Side-chain chemistry at a nanobody interface with a GreA/GreB domain protein

A surface that mixes nonpolar and charged groups makes competing demands on a binder, which must cover the nonpolar atoms without leaving buried charges and hydrogen-bonding groups unpaired. Such a site occurs on our target, a transcription elongation factor GreA/GreB C-terminal domain-containing protein from Cytophagales. The binder is a 118-residue nanobody. All structures and binding effects described here are computed predictions rather than measurements.

Target sequence: MKGEANQVLLSEEDHRLLTALTENVSAQGNQQEMTLSYEISRAKVLPNDKMPSGAVRLNSQVKVKDLDSNREMQITIVLPQFADVKQNKISVLTPMGSALIGLSEGNKIAWKMPAGIRNLEVLEVTYLGE

Starting nanobody: QVQLQESGGGLVQAGGSLRLSCAGSGRTGSFLAMAWFRQAPGKEREFVSSILILFDSTVYRDSVKGRFTIARDNAANAVYLQMNSLKPEDTAVYYCAAELFEGSRVYWGQGTQVTVSS

This is the structural model for those sequences.
């Protein structure tokens, strides 16, 4: 999912929210939530006001480049109840959202999907706030 | 709930063509990605092709590149797989799969049989 060279940074609030979101995941066998739970467990957790501006947080607008096609897109990473295709808001529980959360500008990842592995680069991050 | 339905499978001679379709019902317009997989008897299910809706980006298994084309229709909740220059080794049950914006669940169709005779 995420490269082990990429450090995962989470704010205290995001860590709390994501932990709650993925609780009981070991009992359910959902592979995407298990992967997200692992990334949460290894994350470096920072106070909310110490988060770097380029870190991908819940409610961050992320400019992403698909390295295989060179196309770019902006998406917003949100909790599942706020997902909205018309506003390009994707749930953090999706493979793409899980792959991006906690990364920083300049990071590259291999996004694993049922449709194969895609190579993505985080170009710009704009945190929109709570 | 989303349901995926494949169609277009059948029997075709080597060198021939088939077009598979995968249509979604239920929550249309929410798809993040759609893909085709296939499974031959005694083998594991393998990736064939995918389209990432947000980027309009396609990926193909090497063995089908240049012969197969994945494309979406304008509704963005349906995809096609155009299969040309078919070979006996393309014989398999073909499955479509989809991811949605909202969650971690992957939806699978029931599969459609493609048989290529020589």
């Amino acid at each position: 999912m995420k490269g082990e060279a990429n450090q995962v940074l989470l704010s205290e609030e995001d860590h709390r929210l994501l932990t709650a979101l993925t609780e009981n995941v070991s009992a359910q066998g959902n592979q995407q939530e298990m992967t997200l739970s692992y990334e949460i467990s290894r994350a470096k957790v920072l106070p909310n006001d110490k988060m770097p501006s380029g870190a991908v947080r819940l409610n961050s607008q992320v400019k992403v480049k698909d390295l295989d096609s060179n196309r770019e897109m902006q998406i917003t990473i949100v909790l599942p109840q706020f997902a909205d295709v018309k506003q390009n808001k994707i749930s953090v529980l999706t493979p793409m959202g899980s792959a991006l959360i906690g990364l920083s500008e300049g990071n590259k990842i291999a996004w694993k999907m049922p449709a194969g592995i895609r190579n993505l680069e985080v170009l710009e991050v704009t945190y929109l706030g709570e | 709930q989303v349901q995926l339905q494949e169609s277009g499978g059948g029997l075709v001679q080597a060198g021939g063509s088939l077009r598979l379709s995968c249509a979604g019902s239920g929550r249309t317009g929410s798809f993040l990605a759609m893909a085709w997989f296939r499974q031959a008897p005694g083998k594991e299910r393998e990736f064939v092709s995918s389209i990432l809706i947000l980027f309009d980006s396609t990926v193909y298994r090497d063995s089908v590149k240049g012969r197969f084309t994945i494309a979406r229709d304008n509704a963005a909740n349906a995809v096609y797989l155009q299969m040309n220059s078919l070979k006996p080794e393309d014989t398999a049950v073909y499955y479509c799969a989809a991811e949605l914006f909202e969650g971690s669940r992957v939806y699978w169709g029931q599969g459609t049989q493609v048989t290529v005779s020589s």

Numbering runs sequentially along each chain and follows no antibody scheme. Target residues are labelled as such, and all others belong to the binder. At the start, the CDR2 loop lies against target M73 and R118, CDR3 runs past target S91 and P114, and CDR1 meets target W111. Each variant is made from, and compared with, the best design so far, called the working design.

1. Predicted binding after L52A, S57L and E99Q is worse than that of the working design. L52 rests on target W111 and R118, S57 hydrogen-bonds to target D66 and R118, and E99 lies against target P95 and P114. Alanine offers less packing surface, leucine lacks a hydroxyl, and glutamine removes a charge. Any of these may matter, but the variant has no reliable modelled position from which to read new contacts.

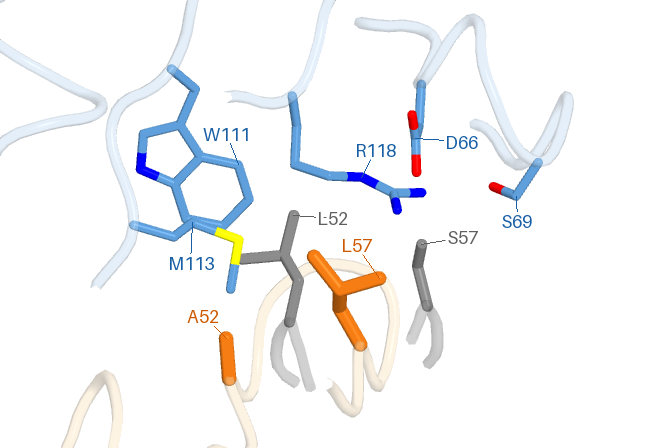
S57L and L52A are shown near target D66, W111 and R118, with old side chains gray, new ones orange and target residues blue. Only one of the repeated predictions is pictured each time, with dashes for its possible hydrogen bonds; the text goes by what most predictions agree on, which may be fewer bonds.

2. The expected effect of S30K, M34L and S50A on affinity is detrimental. S30 only grazes target V85 and M34 makes no lasting contact, whereas S50 hydrogen-bonds to target R118 and the backbone of target A115. Losing that hydroxyl is a plausible cause, although the edit is not isolated and the variant's placement is uncertain.

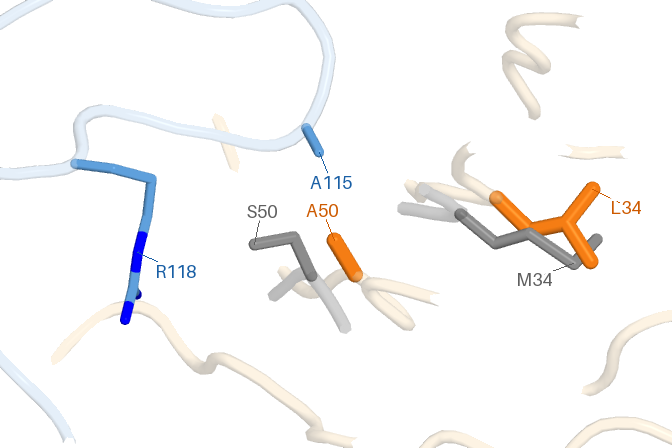
S50A and M34L are shown with target A115 and R118.

3. The E99F and S104D variant is predicted to bind the target far worse. Phenylalanine puts a bulky ring where E99 meets target P95 and P114. Aspartate brings a charge where S104 hydrogen-bonds to target N30 and touches target Q32 and L93. No dependable arrangement emerges, so crowding and charge burial remain conjectures.

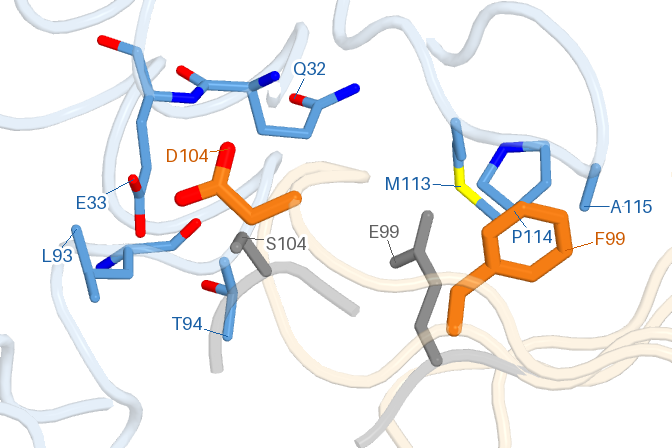
S104D and E99F are overlaid on the working design's pose near target Q32, L93 and P114.

4. If we introduce S30D, L52S and V59M, we see steady predicted binding, and the edits are not retained. S52 only brushes target W111 and R118, M59 keeps the contact with target R118, and D30 stays peripheral. Hydrogen bonds from S50 to target R118 and from S57 to target D66 disappear, as does the contact of F47 with target G116. New packing may compensate, since L54 reaches target I75 and M96, and F55 reaches target W111.

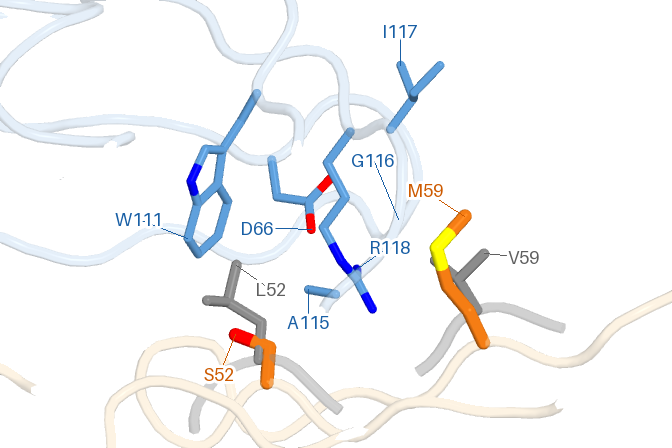
L52S and V59M are shown with target D66, W111 and R118.

5. Modelled binding after L54N, F55Y and E99Y is worse than that of the working design. L54 touches target M73, while F55 nestles among target V64, D66, M73 and M96. Both replacements add polarity to a largely nonpolar patch, and tyrosine at 99 adds bulk beside the target prolines. The variant cannot be placed reliably, and these possible costs cannot be separated.

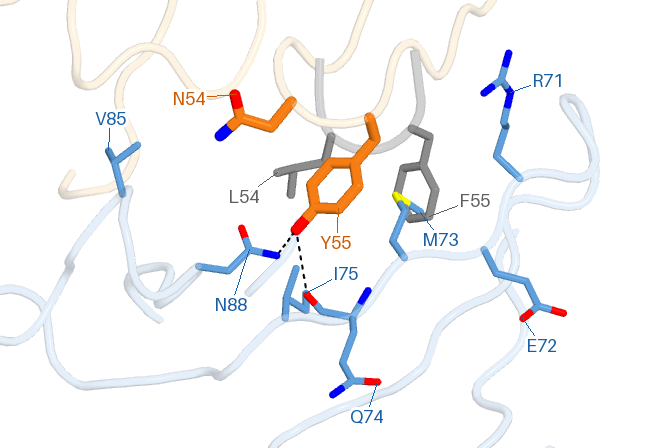
F55Y and L54N are shown with target R71, M73, I75 and V85.

6. From L54Y and S104Q, essentially no effect on affinity is expected, and the working design stands. Residue 54 moves from target M73 to target V85. Q104 has a backbone hydrogen bond with target N30 but gives up the packing on target Q32 and L93. Meanwhile L52 gains target M73, and F55 gains target I75 and N88, so the changes may cancel.

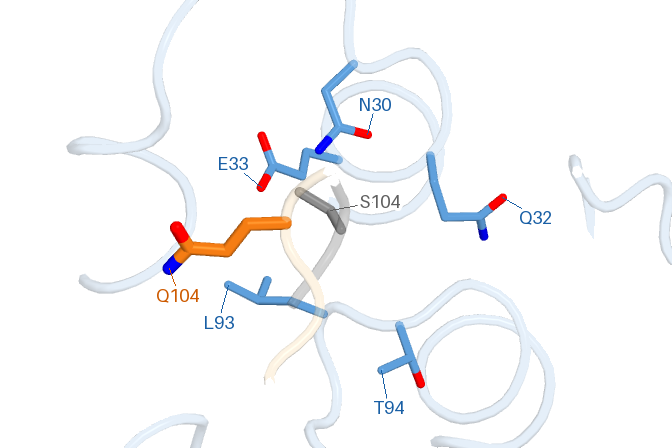
S104Q is shown with target N30, Q32 and L93.

7. The M34H, S50K and L54M variant binds the target worse, by prediction. Lysine replaces a small hydrogen-bonding partner of target R118 with a long side chain of the same charge as arginine, which could cause crowding or repulsion. With no trustworthy model of the complex, changes at 54, beside target M73, or at 34, outside the interface, could also contribute.

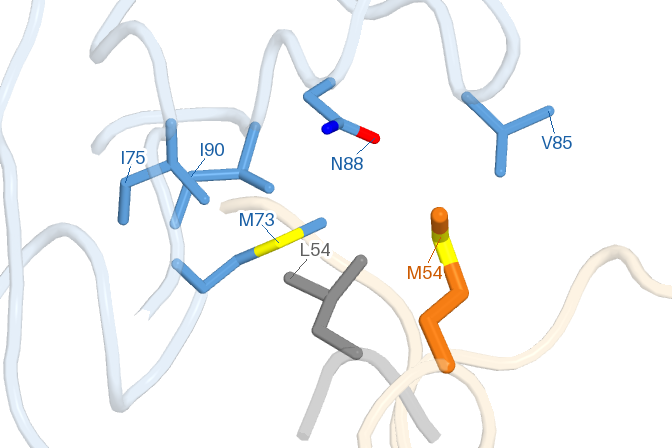
L54M is overlaid on the working design's pose near target M73, I75 and V85.

8. If we introduce L32P, A33K and F55P, we see much looser computed binding. L32 contacts target W111, A33 has no regular partner, and F55 combines its packing with a backbone hydrogen bond to target R71. Proline restricts the backbone and lacks an amide hydrogen, so it may distort either loop. The variant's binding geometry is unresolved.

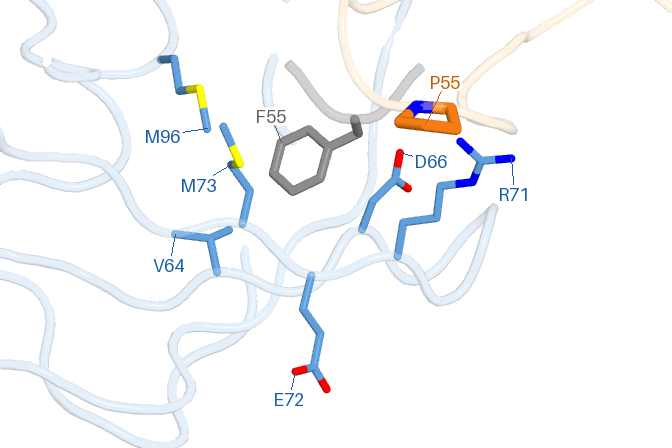
F55P is overlaid on the working design's pose near target V64, R71, M73 and M96.

9. Predicted binding after L32F and F101G is better than that of the working design, and both edits are carried forward. Residue 32 leaves target W111 for target I90 and M96. Glycine at 101 surrenders the ring contacts with target V85 and I90 but preserves the backbone-to-backbone hydrogen bond with target S91. L52 also gains target M73, and F55 gains target I75. The ring covering target I90 now comes from CDR1 instead of CDR3, which suggests that the edits cooperate, although neither is tested alone.

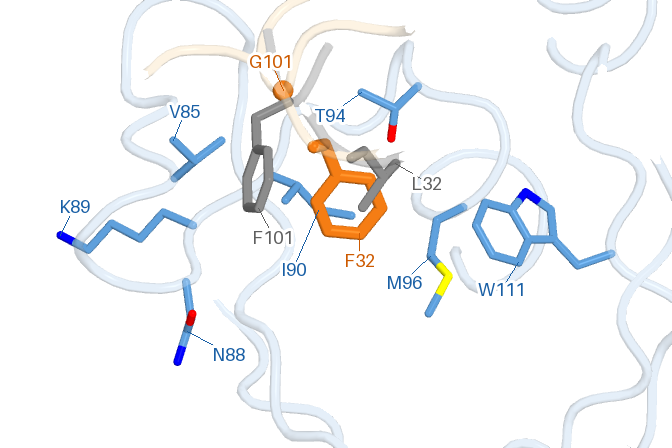
F101G and L32F are shown with target V85, I90, M96 and W111.

10. The computed effect of S50G and E102V on affinity is strongly detrimental. Glycine removes the hydroxyl with which S50 engages target R118. E102 bonds to target S91 through its backbone, which valine could do in principle, but a branched side chain may favor another loop shape. No credible bound structure is available to distinguish these explanations.

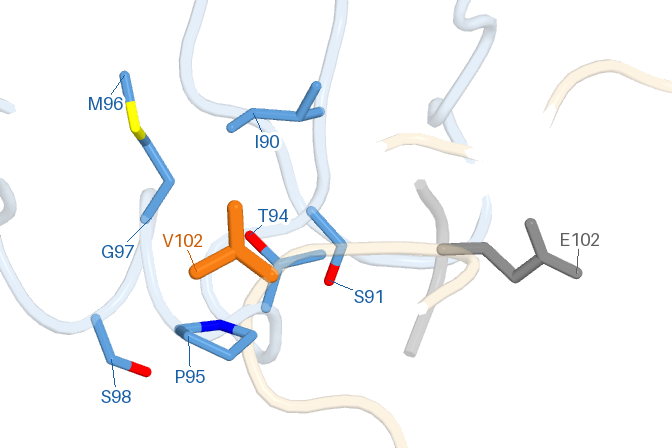
E102V is overlaid on the working design's pose near target S91, T94 and M96.

11. The F32P, T58L and E99S variant is expected to bind the target far worse. It removes the ring lying on target I90 and M96 and shortens the side chain touching target P95. T58 only skims target S69 and R118, so the other edits seem likelier causes, though the new contacts cannot be established.

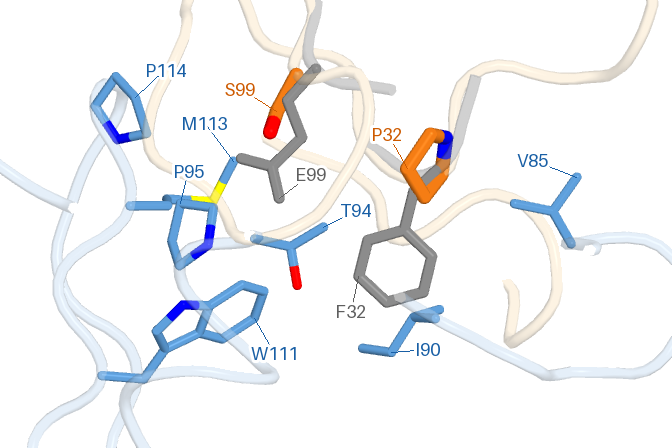
E99S and F32P are overlaid on the working design's pose near target I90, P95 and P114.

12. If we introduce S30D, L54I and S57D, we see tighter predicted binding, and this becomes the working design. D57 forms a salt bridge with target R118, keeps the backbone hydrogen bond to it and the hydrogen bond to target S69, and lies against target D66, R71 and M73. Serine's hydrogen bond to target D66 gives way to a close approach of like charges, which the neighboring arginines may offset. I54 keeps the contact that leucine now makes with target V85 and adds target N88, while D30 remains marginal. The salt bridge is an attractive explanation, but the gain belongs to the edits as a set.

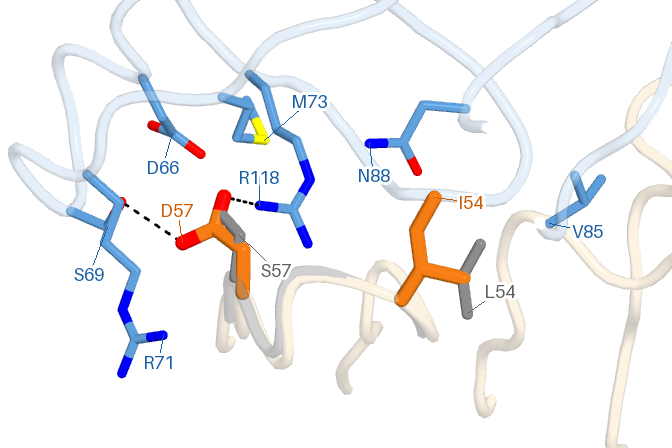
S57D and L54I are shown with target D66, S69, V85, N88 and R118.

13. Computed binding after D57L, E99Q and G103N is far worse than that of the working design. Leucine can make neither the salt bridge to target R118 nor a side-chain hydrogen bond to target S69. E99Q neutralizes a residue beside target P95 and P114, and G103N enlarges one that is only lightly engaged. The model finds no convincing placement, so the loss of polar pairing is only a likely contributor.

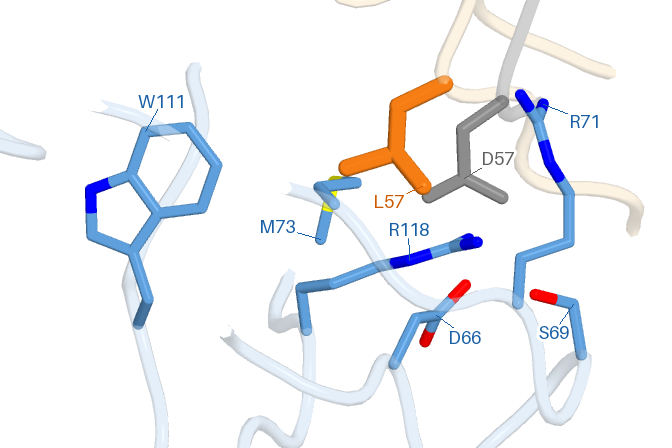
D57L is shown with target D66, S69, R71 and R118.

14. For F31V and G103N, no appreciable effect on affinity is expected, and the pair is set aside. Before and after, residue 31 grazes target V85 and residue 103 grazes target S91, L93 and T94. S104 loses its contact with target Q32. The apparent tolerance of asparagine points toward D57L or E99Q as the source of the preceding loss.

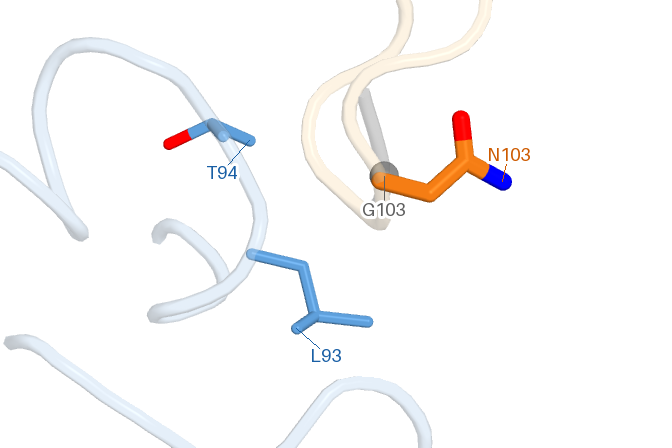
G103N is shown with target L93 and T94.

15. The S50R and E102A variant is predicted to bind the target far worse. Arginine is large and positive where serine fits closely against target A115 and R118. Alanine trims E102, whose backbone bonds to target S91, and the resulting complex is poorly defined. As in variant 10, editing 50 and 102 together brings a large loss that cannot be divided between them.

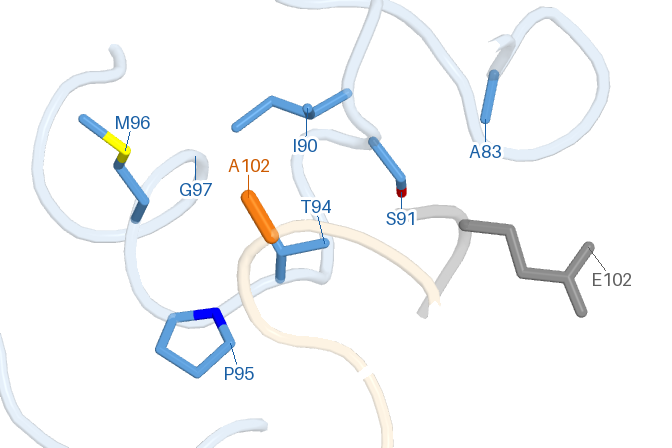
E102A is overlaid on the working design's pose near target A83, S91 and T94.

16. If we introduce G29A, G103N and V106L, we see tighter modelled binding, and all are kept. A29 begins to brush target V85 and K86, N103 extends its light contacts to target P95, and L106 rests on target P114 as valine does. S104 gains packing on target P95, while E99 loses target P114 and D56 loses its backbone hydrogen bond to target R71. The larger side chains may fit the rim better, but these mixed changes do not clearly explain the gain.

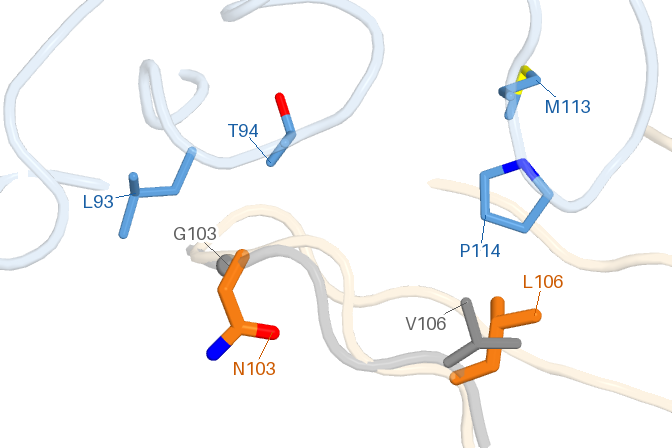
G103N and V106L are shown with target L93, T94, M113 and P114.

17. The predicted effect of T58Y and N103T on affinity is detrimental. Y58 loses threonine's faint contact with target R118, T103 no longer approaches target S91 or P95, and L52 separates from target M73. Tyrosine's bulk or threonine's branching may shift a loop, although such small contact changes leave the cause uncertain.

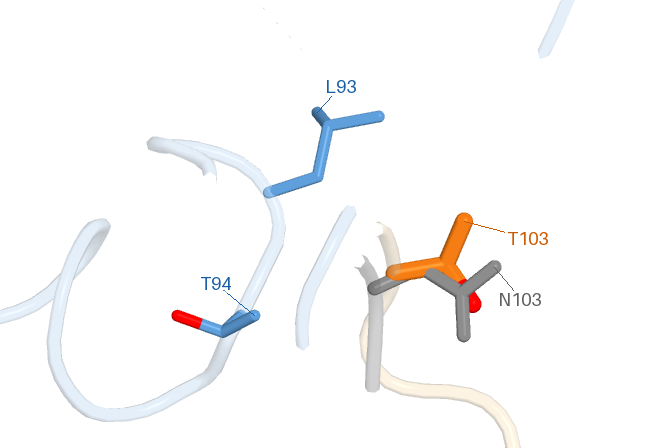
N103T is shown with target L93 and T94.

The best design overall is variant 16, which carries G29A, S30D, L32F, L54I, S57D, F101G, G103N and V106L. It is predicted to bind far better than the starting nanobody, with moderate confidence in the modelled interface.

Final nanobody: QVQLQESGGGLVQAGGSLRLSCAGSGRTADFFAMAWFRQAPGKEREFVSSILIIFDDTVYRDSVKGRFTIARDNAANAVYLQMNSLKPEDTAVYYCAAELGENSRLYWGQGTQVTVSS

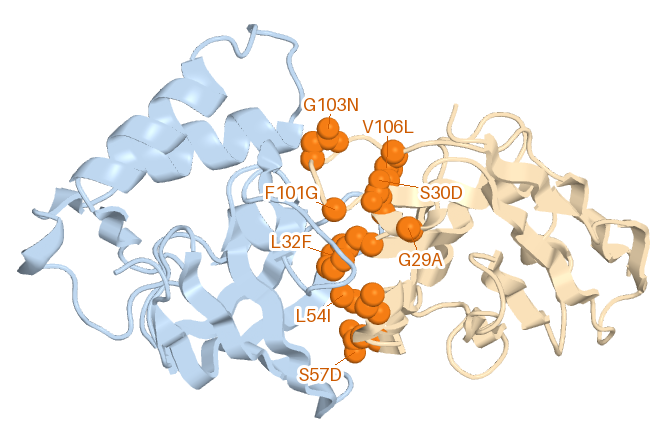
The final complex is shown with the target pale blue, the binder pale orange and side chains that differ from the start as orange spheres.

For this target, the predictions favor nonpolar packing combined with compact polar partners for target R118. F32 covers target I90 and M96, accompanied by glycine at 101. F55 lies over target M73 and I75, I54 meets target V85 and N88, and L52 and V59 flank target R118. Framework residues F37 and F47, together with L106, cover the target loop from P114 to G116. Among the polar positions, the predictions favor serine at 50 and aspartate at 57, with the backbone at 101 and 102 bonded to target S91, glutamate at 99 beside target P95, and S104 bonded to target N30.

The predictions argue against proline at 32 or 55, leucine at 57, and replacement of S50, F55, E99 or E102. Every variant containing such a change fares worse, although each also carries other edits. Positions 30, 31, 52, 54 and 59 appear to leave more room for variation.